Side-chain swaps in an antibody Fv against a FeS cluster biogenesis protein

The target is a FeS cluster biogenesis domain-containing protein from the Terrabacteria group.

Target sequence: MIWGVKLITITETAAGKLKGILDEEGQPEAALRVIVVPSGQGAQYMLALEDAPKSDDLVLSENGVRVVVDTDSLPLLDGAEIDYADSLDRSGFVISNPNIAPTGGGCACGGNCGCGAAH

Starting Fv, with VH and VL each numbered sequentially: VH: QVQLVQSGAEVKKPGASVKVSCKASGYTFTYSRINWMRQAPGQGLEWMGWIYAETGRTTYADKFQGRVTFTLDTSISTAYMELSRLRSDDTAVYYCARGDVRHLMNEHALVIWGQGTLVTVSS VL: DVVMTQSPLSLPVTLGQPASISCRSSQSLLNSNGRNELHWYLQKPGQSPQLLIYLASYRASGVPDRFSGSGSGTDFTLKISRVEAEDVGVYYCMQVFQSPYTFGQGTKLEIK

Predicted starting complex, target first:
Amino acid sequence: MIWGVKLITITETAAGKLKGILDEEGQPEAALRVIVVPSGQGAQYMLALEDAPKSDDLVLSENGVRVVVDTDSLPLLDGAEIDYADSLDRSGFVISNPNIAPTGGGCACGGNCGCGAAH
Amino acid sequence: QVQLVQSGAEVKKPGASVKVSCKASGYTFTYSRINWMRQAPGQGLEWMGWIYAETGRTTYADKFQGRVTFTLDTSISTAYMELSRLRSDDTAVYYCARGDVRHLMNEHALVIWGQGTLVTVSS
Amino acid sequence: DVVMTQSPLSLPVTLGQPASISCRSSQSLLNSNGRNELHWYLQKPGQSPQLLIYLASYRASGVPDRFSGSGSGTDFTLKISRVEAEDVGVYYCMQVFQSPYTFGQGTKLEIK
Repeated sequence: MIWGVKLITITETAAGKLKGILDEEGQPEAALRVIVVPSGQGAQYMLALEDAPKSDDLVLSENGVRVVVDTDSLPLLDGAEIDYADSLDRSGFVISNPNIAPTGGGCACGGNCGCGAAH
Repeated sequence: QVQLVQSGAEVKKPGASVKVSCKASGYTFTYSRINWMRQAPGQGLEWMGWIYAETGRTTYADKFQGRVTFTLDTSISTAYMELSRLRSDDTAVYYCARGDVRHLMNEHALVIWGQGTLVTVSS
Repeated sequence: DVVMTQSPLSLPVTLGQPASISCRSSQSLLNSNGRNELHWYLQKPGQSPQLLIYLASYRASGVPDRFSGSGSGTDFTLKISRVEAEDVGVYYCMQVFQSPYTFGQGTKLEIK
């Protein structure tokens, strides 16, 4: 593979919020574990603090934080991005994932089907 | 150990206001949403809204819009709920609650609850 | 508003037997990220509510594995495989899919 692929990324905004949470928790060394569970035509995402990654976890460092993914979730999270939305009626972490359609189903290749991921 | 400790019971007359406090201890306040619920005697739970501690932004259930105000004092990690123009059917136990920051996308799964504050409105 | 309808509203159960509580929403609670934004709470007598199940099917920390949740979209079920004396109280489902967040009416579980 020629390109330096970041399997999953976290934005600077989201990383900043995470660092604030870690500092308040007194756990500045904890990482962010990303869990994806396929369900029907979509997936559920969970984000949790992780202080003891397993030896076979993928650990990525970006924007001053560590992101942890277990081996089984990795193929489902390739190219996913963790961001933080801040709006009047909702603030929180969000995940965009090109491997799973936003409305449950459709093309895995994002925008080209024409799937959108035929780049 | 995260705890939410609420102010004590109050007795009010119709037309008055009440202000209930909810003090967080243990750790994080800044990145939490404090939800407010109430429960009339013998009845179910009713959500009133939340306030986001980082920004002070609020969401109120339409039923309470115009009568309820959520505020913060971040220096003492305390949230407040003020309900005005009290009626007898506002008699209830009022709860504050929040999610666990360790589950970052589940902020509305309310893991930590205050002990409740009985507000009695009677003539 | 999303209406949450629980059944039964009263649930007498023999100790050690299974129990099942239904919660139906007036619209789908499945969000675009694949999460069912529904939670289950138990309010034991004289206590504040406590979280049992989040996102329809995940047990909260410290909740015994005899509790399980299932369902998606509009129909959700909480099951207790073997009812114990400490399970007495009122069970609520709560949707957090859209404001205002709403609870079901509650299901009072008691030992007969």

Nothing here has been measured; all structures and effects on binding are a model's predictions.

VH T28 rests against target E24, while VH H108 has no steady partner. What does VH T28->S + VH H108->Y do?

Result: The mutant ranks better and becomes the parent. VH S28 hydrogen-bonds to target E25, and VH Y108 lies against target R90 and bonds to the S91 backbone. Either swap could be responsible.

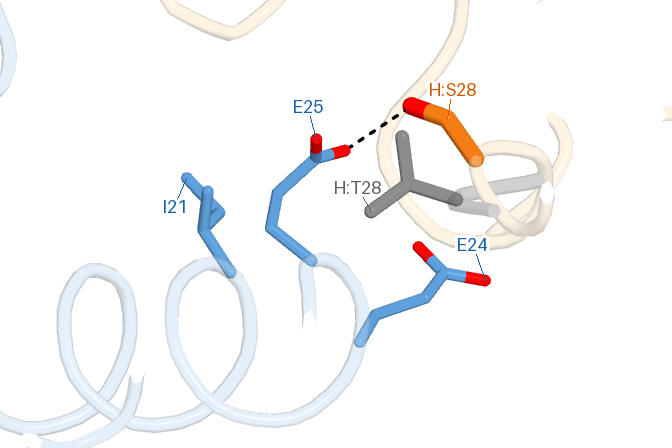
VH T28->S, old side chain gray and new orange, with target I21, E24 and E25 in blue. Each close-up shows one of several predicted models, with close polar atoms joined by dashes; some don't hold up in repeat predictions, and the text doesn't count them.

VL V96 hydrogen-bonds to target R90 through its backbone. Can the similarly sized side chain of VL V96->T matter?

Result: A large predicted gain, and the swap is kept. The backbone bond persists, while VH R102 gains a salt bridge to target E25 and VH L104 reaches target L18. The local contacts do not explain the gain.

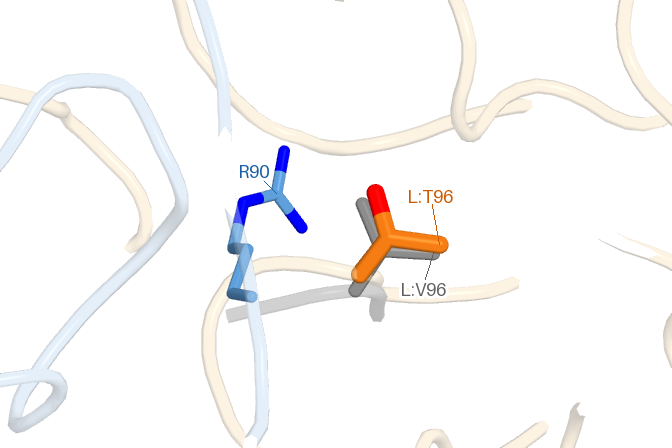
VL V96->T beside target R90.

VH M105 nestles among target Y45, M46, L47, F93 and I95. How does another hydrophobic residue fare in VH M105->L?

Result: Predicted affinity decreases, so methionine stays. Leucine keeps the other contacts but loses target I95, suggesting that this patch suits methionine's longer, more flexible chain.

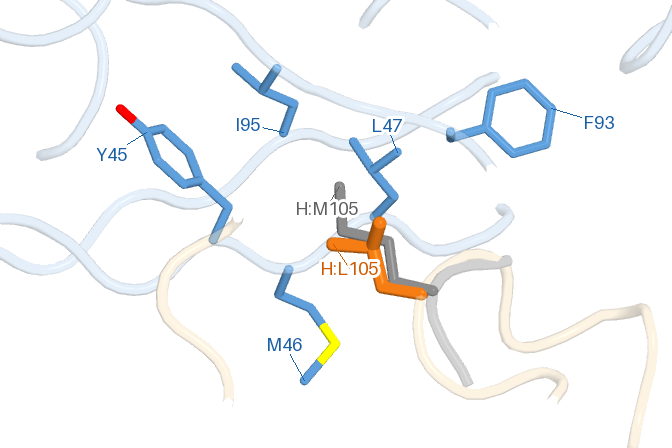
VH M105->L among target Y45, M46, L47, F93 and I95.

VH L104 touches target L18, L47 and F93, and the backbone of VL G34 bonds to target T103. What follows from VH L104->V + VL G34->T?

Result: This mutant ranks far worse and is dropped. The Fv shifts, VH V104 misses target L18, and VL T34 bonds to target A43 and Q44, while VL N33 loses its backbone pairing with target Y45. Valine's shorter reach or the loss of glycine's flexibility could be to blame.

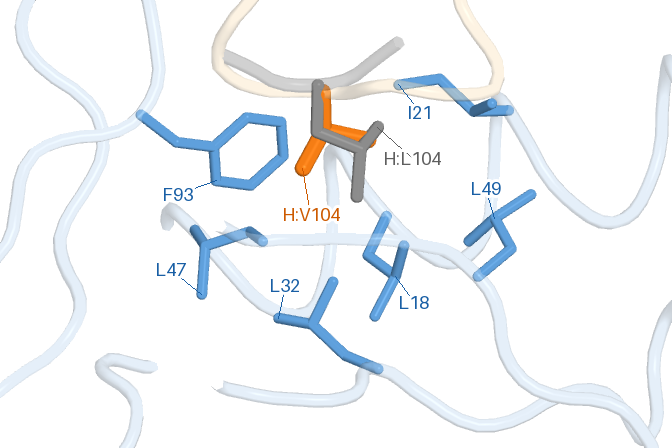
VH L104->V with target L18, L47 and F93.

VL Q98 lies against N112 in a target loop. What happens when VL Q98->R brings a positive charge?

Result: Predicted affinity is about level, and the parent stands. Arginine finds no lasting partner, so the loop contact probably contributes little.

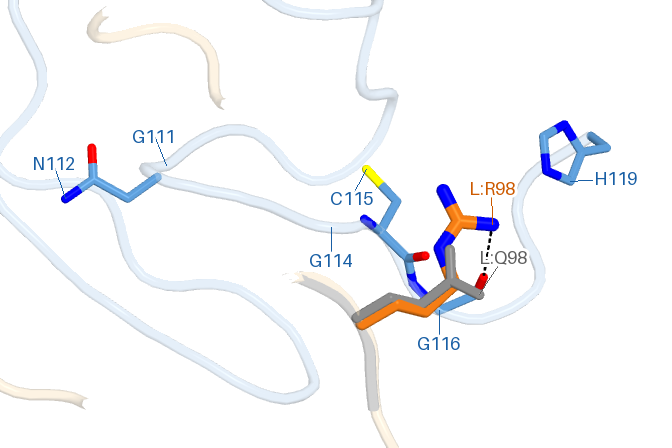
VL Q98->R near target G111, N112 and G114.

VH Y31 covers K17, G20, I21 and E24 on a target helix, and VH Y108 meets target R90 and S91. Where does VH Y31->R + VH Y108->G land?

Result: A large predicted loss, so both tyrosines stay. The pose moves, VH R31 touches only target G20 and E24, and VH G108 makes no stable contact. The broad rings may help seat the Fv, though their shares cannot be separated.

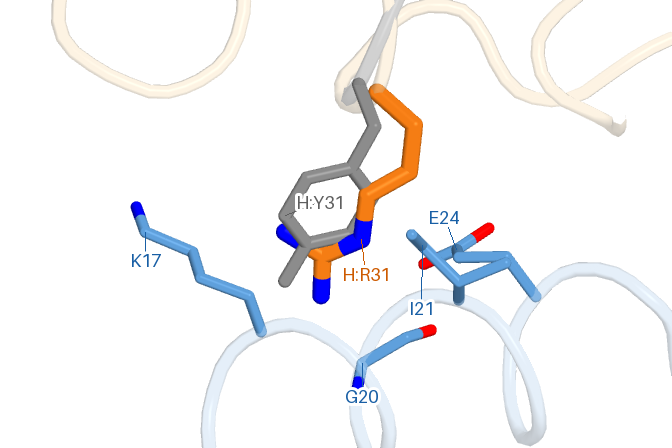
VH Y31->R against target K17, G20, I21 and E24.

VH S28 bonds to target E25, and VH M105 occupies the patch around target L47 and F93. What about the larger side chains of VH S28->K + VH M105->Y?

Result: The pair is predicted to weaken binding greatly and is set aside. The model cannot place the Fv reliably, leaving no contacts to interpret. Crowding by tyrosine is plausible, but lysine may also contribute.

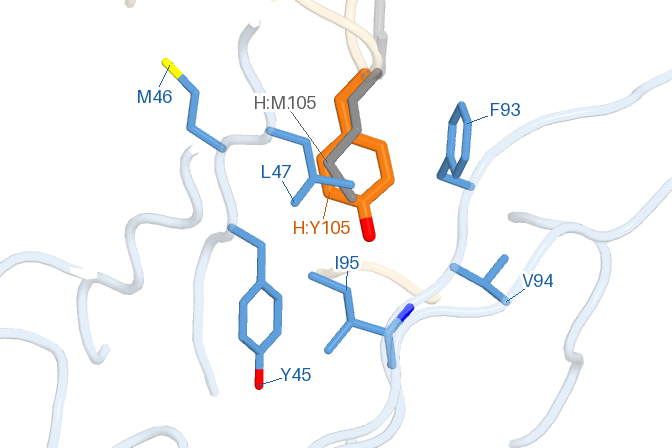
VH M105->Y with target Y45, M46, L47, F93 and I95.

VL L30 leans on target G104. Does the smaller, more polar residue of VL L30->T make a difference?

Result: The ranking hardly moves, and leucine is retained. Threonine touches target T103 and G104, so this spot appears to accept either residue.

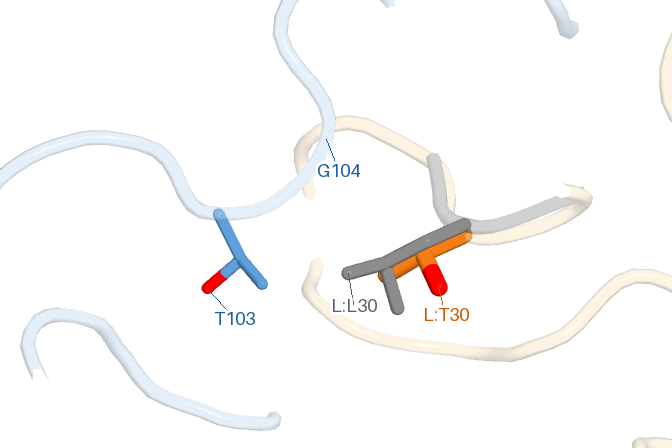
VL L30->T beside target T103 and G104.

VL E37 forms a salt bridge with target R90. How does an aromatic ring compare in VL E37->W?

Result: Predicted affinity decreases sharply, and glutamate stays. No trustworthy pose emerges. Tryptophan removes the negative charge and adds bulk, and either might disturb the fit around the target's arginine.

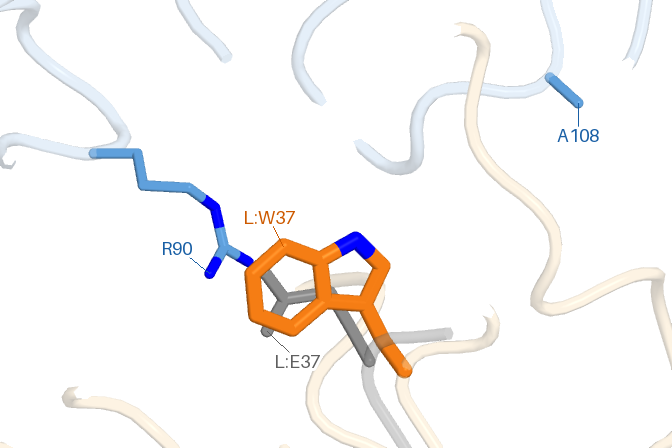
VL E37->W near target R90 and A108.

VH T59 only grazes target L88 and D89, while VL R35 contacts target Q44, Y45 and M46. What comes of VH T59->R + VL R35->N?

Result: The pair is expected to enhance affinity and gives the new parent. VH R59 forms a salt bridge with target D89. VL N35 preserves the hydrogen bonds to target Q44 and the Y45 backbone, and VL L55 now meets target M46. The added charge pair is an appealing explanation, but neither swap is tested alone.

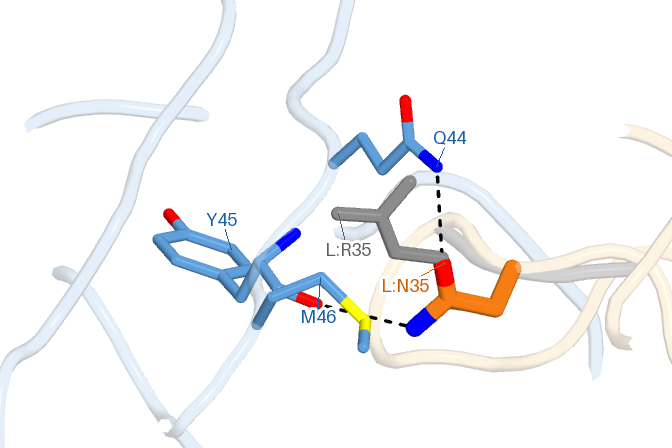
VL R35->N alongside target Q44, Y45 and M46.

In this parent, VL Q98 has no consistent contact with the target. What does shortening it with VL Q98->N do?

Result: There is essentially no predicted change, and glutamine remains. Asparagine is just as unengaged; like the earlier arginine, it points to a tolerant position.

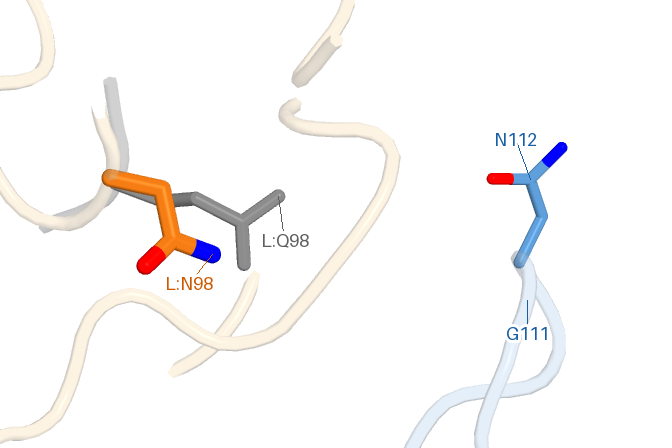
VL Q98->N near target G111 and N112.

VH F29 brushes target E24, and VL E37 still pairs with target R90. How does VH F29->V + VL E37->A rank?

Result: It ranks far worse, and neither swap is kept. VH V29 still brushes target E24, but VL A37 cannot make the salt bridge. Together with the tryptophan mutant, this suggests that the charge matters, although shrinking VH F29 could also unsettle its loop.

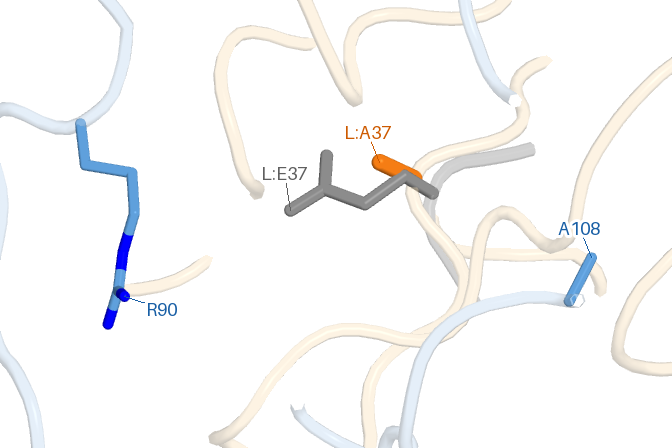
VL E37->A with target R90 and A108.

VH L104 sits against target L18, L47 and F93. Does moving its branch point with VH L104->I matter?

Result: The mutant ranks about even with the parent, which keeps leucine. Isoleucine holds target L47 and F93 and trades L18 for L32 and L49, apparently an equivalent hydrophobic fit.

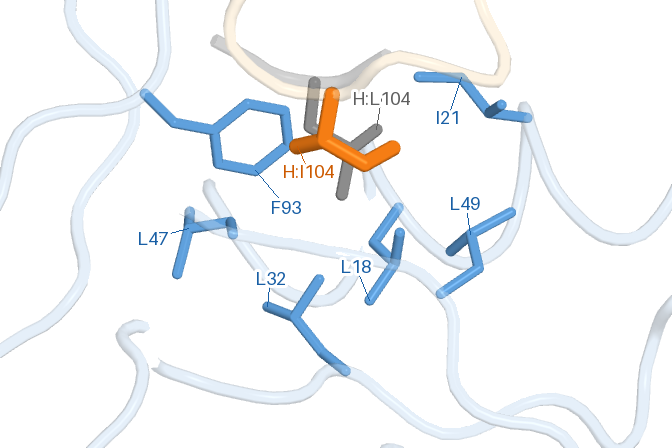
VH L104->I among target L18, L32, L47, L49 and F93.

With VH L104 on target L18, L47 and F93, and VH Y108 on target R90 and S91, what is the effect of VH L104->V + VH Y108->G?

Result: These swaps are expected to reduce affinity substantially and are discarded. Valine touches the same residues as the tolerated isoleucine, whereas glycine gives up the tyrosine's contacts and VL T96 loses its bond to target R90. That casts suspicion on glycine, but both mutants containing this valine also rank far worse, so neither swap is cleared.

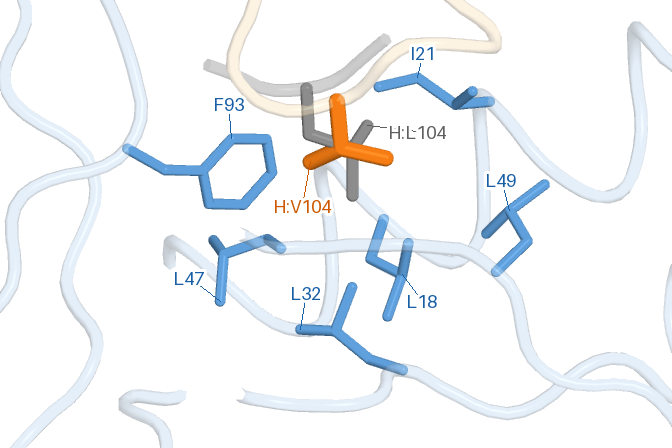
VH L104->V with target L32, L47, L49 and F93.

The best design overall carries VH T28->S + VH T59->R + VH H108->Y + VL R35->N + VL V96->T. It ranks far better than the start, and its interface is confidently predicted.

Its sequence: VH: QVQLVQSGAEVKKPGASVKVSCKASGYSFTYSRINWMRQAPGQGLEWMGWIYAETGRTRYADKFQGRVTFTLDTSISTAYMELSRLRSDDTAVYYCARGDVRHLMNEYALVIWGQGTLVTVSS VL: DVVMTQSPLSLPVTLGQPASISCRSSQSLLNSNGNNELHWYLQKPGQSPQLLIYLASYRASGVPDRFSGSGSGTDFTLKISRVEAEDVGVYYCMQTFQSPYTFGQGTKLEIK

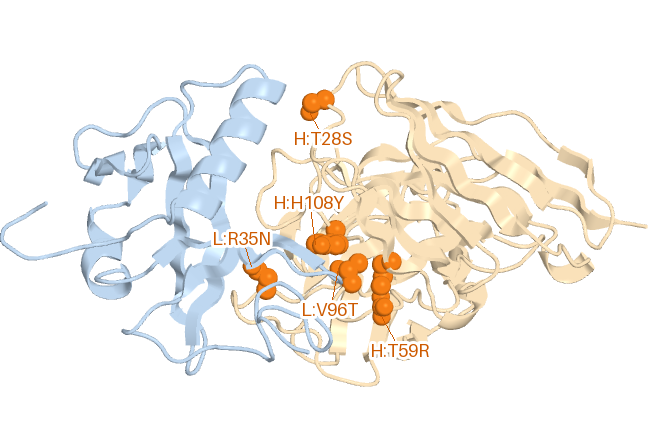
The final complex, target pale blue and Fv pale orange, with side chains that differ from the start as orange spheres.

So what does this target want? The predictions favor hydrophobic side chains with enough reach on the target strands around L47 and F93: leucine or isoleucine at VH 104 and methionine at VH 105. Around target R90 they favor acidic VL E37, aromatic VH Y108 and threonine at VL 96, the only swap to give a predicted gain on its own.

In the favored model, VH R57 and R59 pair with target D86 and D89, and VL N33 and N35 hydrogen-bond to the target's strand backbone. The target helix meets the ring of VH Y31, small polar VH S28, and VH E54 and R102, whose charges complement target K17 and E25.

VL 30 and VL 98 tolerate the swaps tried. The predictions argue against leucine at VH 105 and against replacing VL E37. Less certainly, since the evidence comes from paired swaps, they also disfavor removing the VH 31 and VH 108 rings, shortening VH 104, or enlarging VH 105 and VL G34.